# Minibinder substitutions against a plant Alba-like domain protein

The target is a DNA/RNA-binding protein Alba-like domain-containing protein from Viridiplantae.

Target sequence: MSGGDMAAQAGGDAQQQQQQAVGGNRIQVSSSKKPLFFYVNLAKKYMQQHGDVELSALGLAISTVVTIAEILKNNGLAVEKKIRTSTVEIIDETKARPIQKAKIEIVLGKTDKFEELMAANVGDANAGDGEEQT

Starting binder sequence: MELSIAAIVALFLYLYAERGGLPPSAEVDFRPDGSFTFTIDDKLILDVRREDGEVYYELRRRN

This is the structural model for those sequences.
Amino acid sequence: MSGGDMAAQAGGDAQQQQQQAVGGNRIQVSSSKKPLFFYVNLAKKYMQQHGDVELSALGLAISTVVTIAEILKNNGLAVEKKIRTSTVEIIDETKARPIQKAKIEIVLGKTDKFEELMAANVGDANAGDGEEQT
Amino acid sequence: MELSIAAIVALFLYLYAERGGLPPSAEVDFRPDGSFTFTIDDKLILDVRREDGEVYYELRRRN
């Protein structure tokens, strides 16, 4: 499996991504404990690897997805390609009826300056695995 | 002249509220030239195009 050299040092699984690239560009943003910039950096990585990234979220996490997308647009890294909203039903076995939640899906593509900005580490210098510790 | 993602989301939620609480799905597809298509429940389609600084739009209903 050649061609995996540019995968980050983390990536034993990166070599399998070429067989499943269709699913590899989707980020499900949850109300988890992960900081906002975890998702921002992940989205940048996926755009670099796959060209596009798809962000999706339910309910309260929708604001986080919107914020991620706006940050990437304001940094000049991304343009929106698709925004989809819908209402989904969540079945919870402890409740008599399904709960309805709003869902958002946003597809972002690379700008023409994406590769230039990523190579210069604009807006994210010293943020590699350090996660903005200062 | 770009649309804020937050404004688009607010518009979607507003349209959902106007329908009395059971909103259909809605989608905006953006193109590189800044044009977009806004679709509600695959039936109401608003196509917006920008050419030479002009804005053109067409509203369609499918079935």

Every structure, gain, loss and neutral result described here is computed rather than measured.

1. The first candidate makes the binder substitutions I5M+Y16W in the first helix. The starting design has no reliable placement on the target, so neither residue has known contacts. Predicted binding is essentially unchanged. The placement stays uncertain, and the starting design remains the current lead.

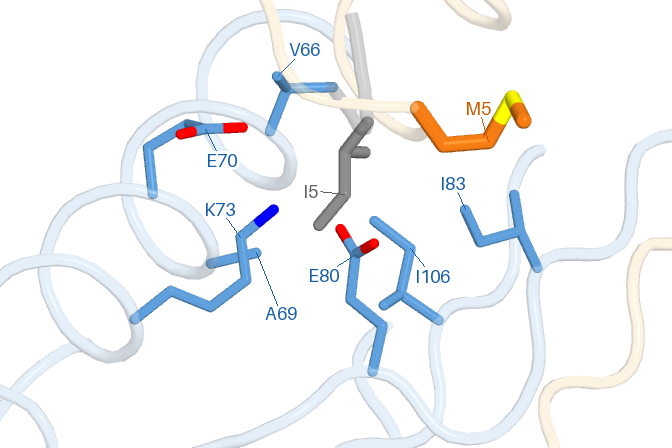
Binder substitution I5M, with the old side chain in gray, the new one in orange, and target residues including V66, E70 and I83 in blue. Each close-up shows one of several predicted models, with close polar atoms joined by dashes; only those that persist from model to model count as bonds in the text.

2. I5R+E27Q changes one helix position and one in the binder's first strand, again without defined contacts. This candidate ranks worse and is dropped. It also lacks a dependable pose, so contacts cannot explain the loss.

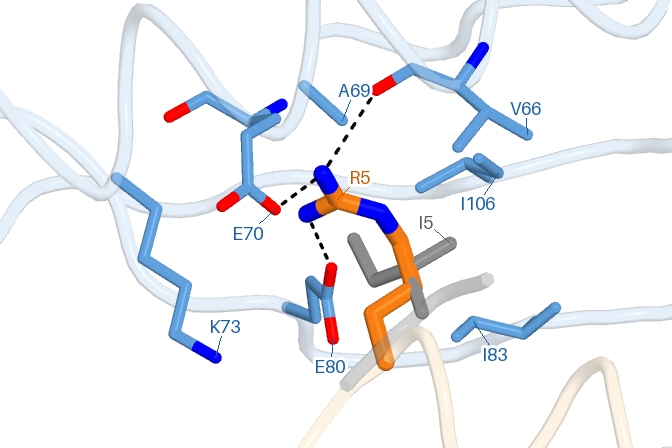
Binder substitution I5R, with target V66, E70 and I83.

3. A26L+E27D replaces two neighboring strand residues whose contacts are still undefined. Predicted binding is improved, and the candidate becomes the current lead. Binder L26 now rests against target T85 and shares backbone hydrogen bonding with it, while binder D27 forms a salt bridge with target K82. The pair may help align the binder's strand with the target's, though neither substitution can be credited alone.

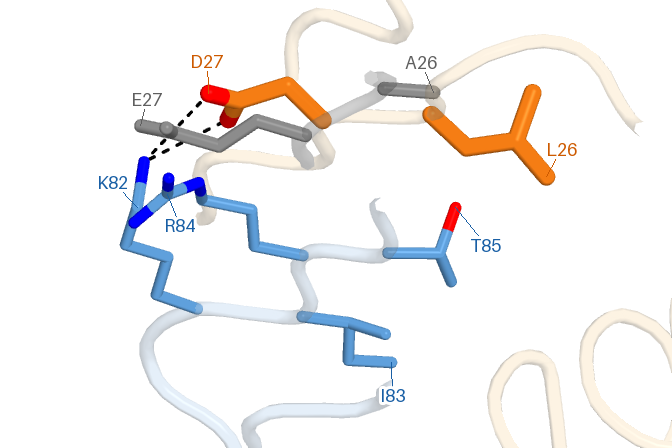
Binder substitutions A26L+E27D, with target K82, I83, R84 and T85.

4. In D29Y+F30G, the old aspartate forms a salt bridge with target K82. The old phenylalanine lies against target E80, K81 and I83, with a backbone hydrogen bond to K81. Predicted affinity is far lower, and the binder can no longer be placed reliably. Losing the charge pair, trading the ring for a flexible glycine, or both could be responsible.

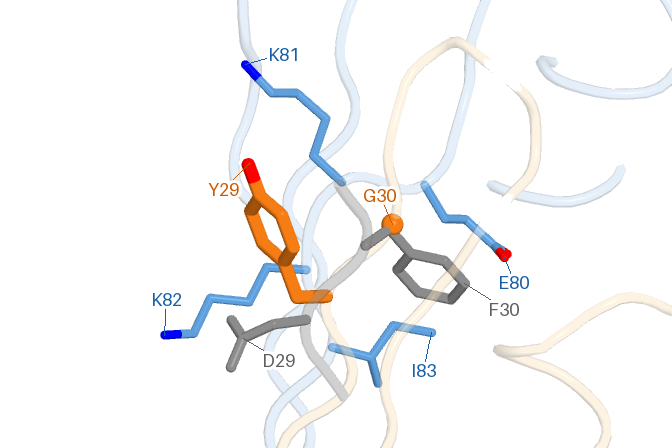
Binder substitutions D29Y+F30G, with target E80, K81, K82 and I83.

5. L22R+F30R replaces a loop leucine touching target T87 and the ring that covers target E80, K81 and I83. The predicted effect is strongly negative, with no settled pose. Arginine may be poorly suited to a site near target K81 and K82, but its effect is not separated from the loop change.

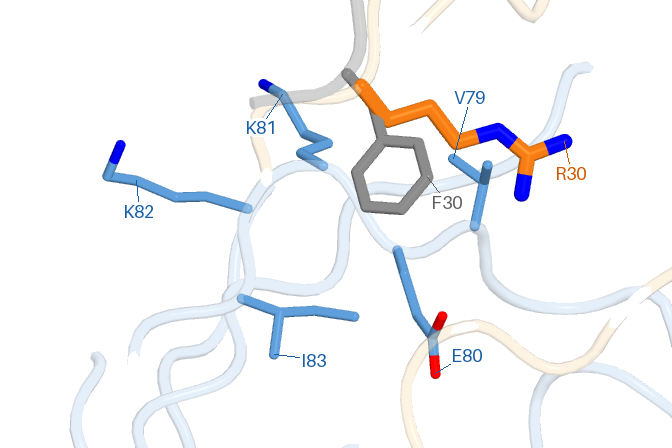
Binder substitution F30R, with target E80, K81, K82 and I83.

6. A7Q lengthens a helix residue that only grazes target V66. The candidate ranks far better and takes over as the current lead. Binder Q7 reaches target E70, and binder L13 gains a contact with target I62. Glutamine's length and polar tip probably suit the exposed glutamate, and the second contact suggests that the helix as a whole sits better.

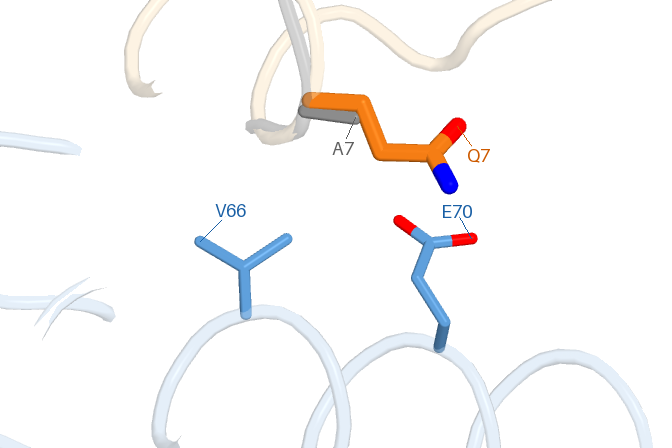
Binder substitution A7Q, with target V66 and E70.

7. L26Y+V28M alters two strand residues that touch target T85 and I83, respectively, and hydrogen-bond to their backbones. Predicted binding is sharply reduced, and the pose becomes uncertain. Backbone bonds need the strands to lie close together, which either larger side chain might prevent.

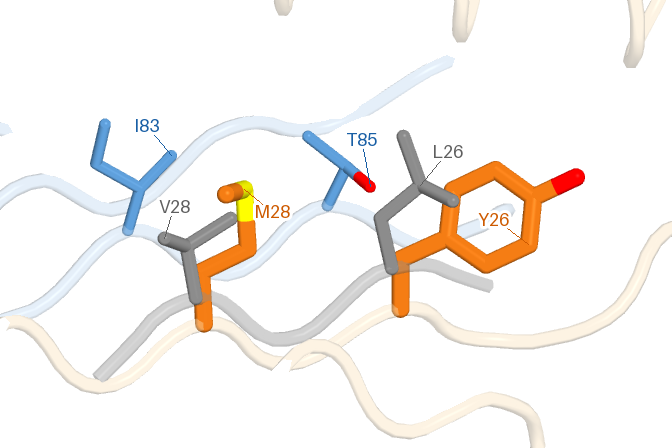
Binder substitutions L26Y+V28M, with target I83 and T85.

8. A6F+L26E replaces the alanine against target V66 and the leucine paired with target T85. This candidate ranks far worse and yields no trustworthy contacts. Phenylalanine may crowd the target helix, or glutamate may bring a charge to a position better suited to a nonpolar residue.

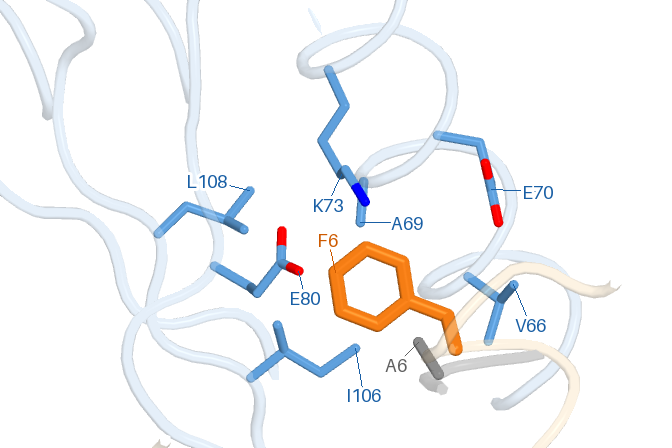
Binder substitution A6F, with target V66, A69, E70 and I106.

9. V9I+D27I changes a helix valine that brushes target T85 and I104, and an aspartate that, in the current lead, contacts target R84 and forms a salt bridge with it. Predicted affinity is higher, and both substitutions are carried forward. Binder I9 meets target I83, while binder I27 lies against target K82 and R84. The salt bridge is thus dispensable in this pairing. Isoleucine favors strands and can cover the hydrocarbon stems of basic residues, but the extra carbon at binder position 9 could also explain the gain.

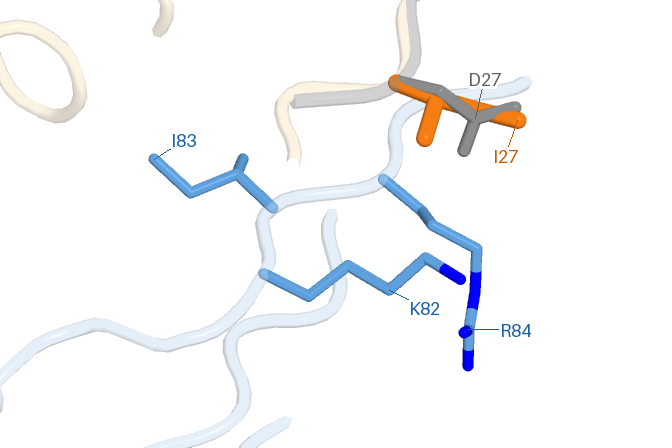
Binder substitution D27I, with target K82, I83 and R84.

10. Q7L+I27W replaces the glutamine now touching target V66 and E70, and the isoleucine against target K82 and R84. Predicted binding is greatly reduced, with no clear docking arrangement. Either the loss of the polar amide or the bulk of tryptophan is a plausible cause.

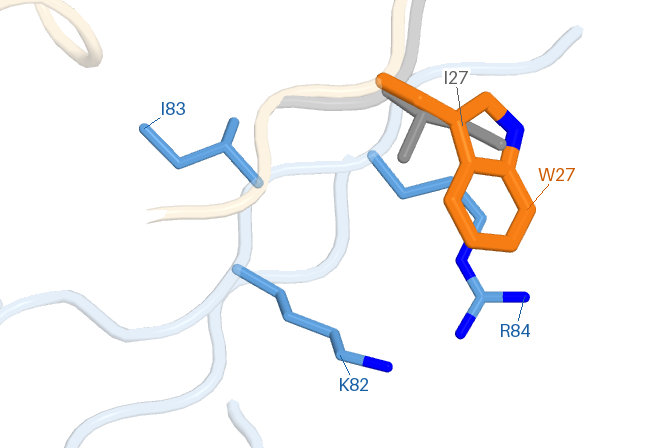
Binder substitution I27W, with target K82, I83 and R84.

11. I9L+F30E changes two residues that contact target I83, with the phenylalanine also covering target E80 and K81. The predicted effect is large and negative, leaving the binder's position unresolved. Glutamate removes the aromatic surface and may be repelled by target E80, although leucine's different branching could contribute.

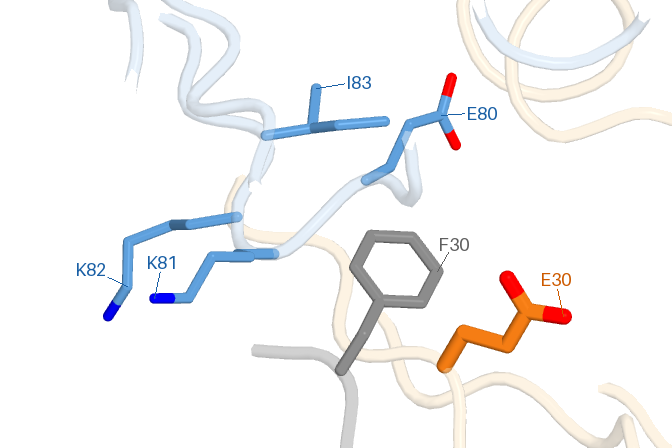
Binder substitution F30E, with target E80, K81, K82 and I83.

12. L22K puts a charge on the loop residue that rests against target T87. Predicted binding is about the same, so the current lead keeps its leucine. Lysine preserves the contact, presumably through its hydrocarbon stem. This tolerance hints that F30R is the more damaging substitution in candidate 5.

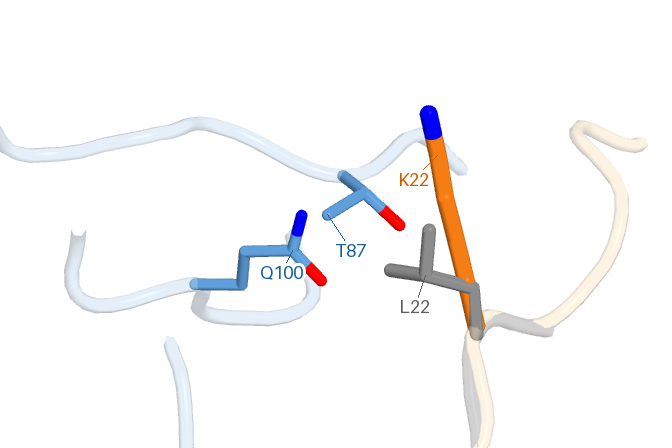
Binder substitution L22K, with target T87 and Q100.

13. L22K+S25D combines the same change beside target T87 with replacement of a loop serine that skims target T85 and S86. The candidate ranks better and becomes the current lead. Binder K22 still touches target T87, and binder D25 makes only marginal contact with target T85, S86 and T87. Since L22K alone is neutral, the gain appears to need S25D, possibly together with the lysine. The contacts do not show why.

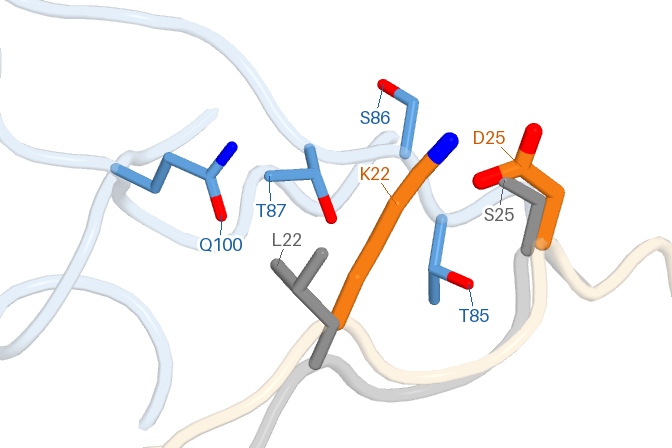
Binder substitutions L22K+S25D, with target T85, S86, T87 and Q100.

14. L13W+L26H replaces a helix leucine nestled among target I62, T85 and A102, and the strand leucine whose backbone bonds to target T85. Predicted affinity is much lower, and no reliable pose emerges. Tryptophan may be too large for that largely nonpolar patch, and histidine may disturb the strand pairing.

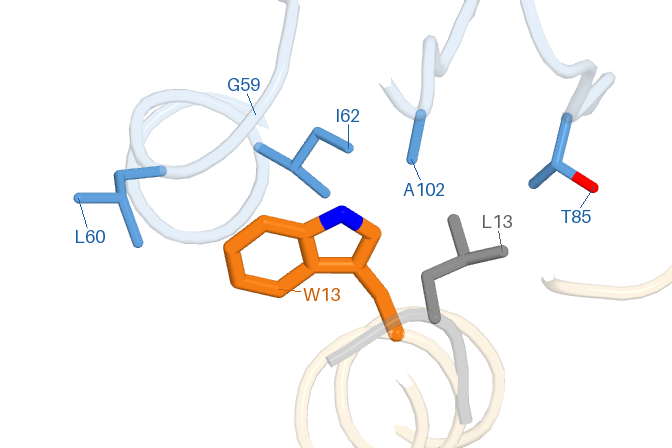
Binder substitution L13W, with target I62, T85 and A102.

15. F30I+R31Y changes the phenylalanine on target E80, K81 and I83, and an arginine with no persistent target contact. Predicted binding is reduced. Binder I30 keeps the contacts with target E80 and K81, including the backbone hydrogen bond, but misses I83. Binder Y31 finds no stable partner, while binder D25 settles against target S86. The shorter reach of isoleucine is the likeliest cause, though it is not tested alone.

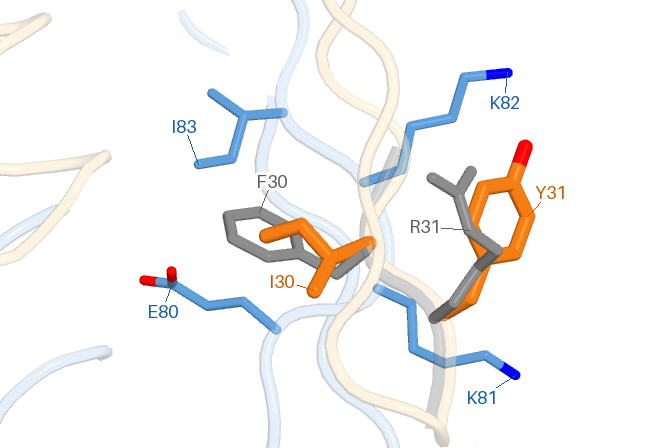
Binder substitutions F30I+R31Y, with target E80, K81, K82 and I83.

16. I5M+D25Y replaces an isoleucine in faint contact with target I83 and the aspartate lightly touching target T85, S86 and T87. The candidate ranks far worse. Binder M5 makes no lasting contact, whereas binder Y25 lies against target S86 and T87, so added contact does not guarantee a gain. I5M is part of the neutral first candidate, which points toward loss of the aspartate, but only weakly because that candidate has no defined pose.

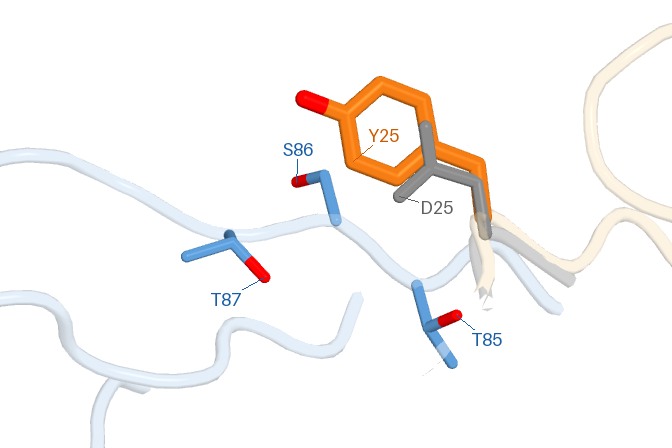
Binder substitution D25Y, with target T85, S86 and T87.

The best design overall is candidate 13, which carries A7Q+V9I+L22K+S25D+A26L+E27I relative to the start. It ranks far better than the starting design, and its interface is predicted with confidence.

Final binder sequence: MELSIAQIIALFLYLYAERGGKPPDLIVDFRPDGSFTFTIDDKLILDVRREDGEVYYELRRRN

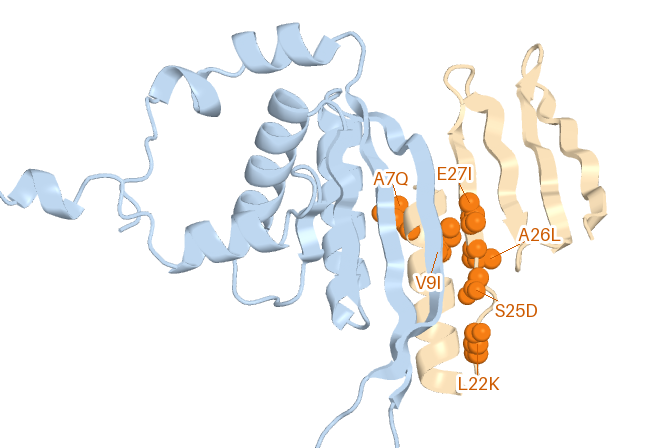
The final complex, with the target in pale blue, the binder in pale orange and side chains that differ from the start as orange spheres.

The predictions favor a binder that pairs a strand with the target's strand and lays a helix alongside. Binder L26, V28 and F30 form backbone hydrogen bonds with target T85, I83 and K81, respectively, and binder D29 adds a salt bridge to target K82. The favored strand has medium-sized aliphatic side chains at positions 26 to 28 and a phenylalanine at 30 that reaches target I83.

On the binder helix, glutamine at position 7, against target V66 and E70, has the clearest individual support. The best design also has a small A6 against target V66, I9 on target I83, and L13 among target I62, T85 and A102. Binder S4 hydrogen-bonds to target E70, and binder Y14 to target G59, L60 and S63, though neither is varied. In the binder loop, position 22 accepts leucine or lysine, and aspartate at 25 is favored alongside the lysine.

The predictions disfavor candidates with bulkier residues at binder positions 6, 13, 27 or 28, leucine at 7, tyrosine at 25, or any tested replacement of L26 or F30. All of these warnings come from paired substitutions, and those for positions 26 and 30 recur most consistently.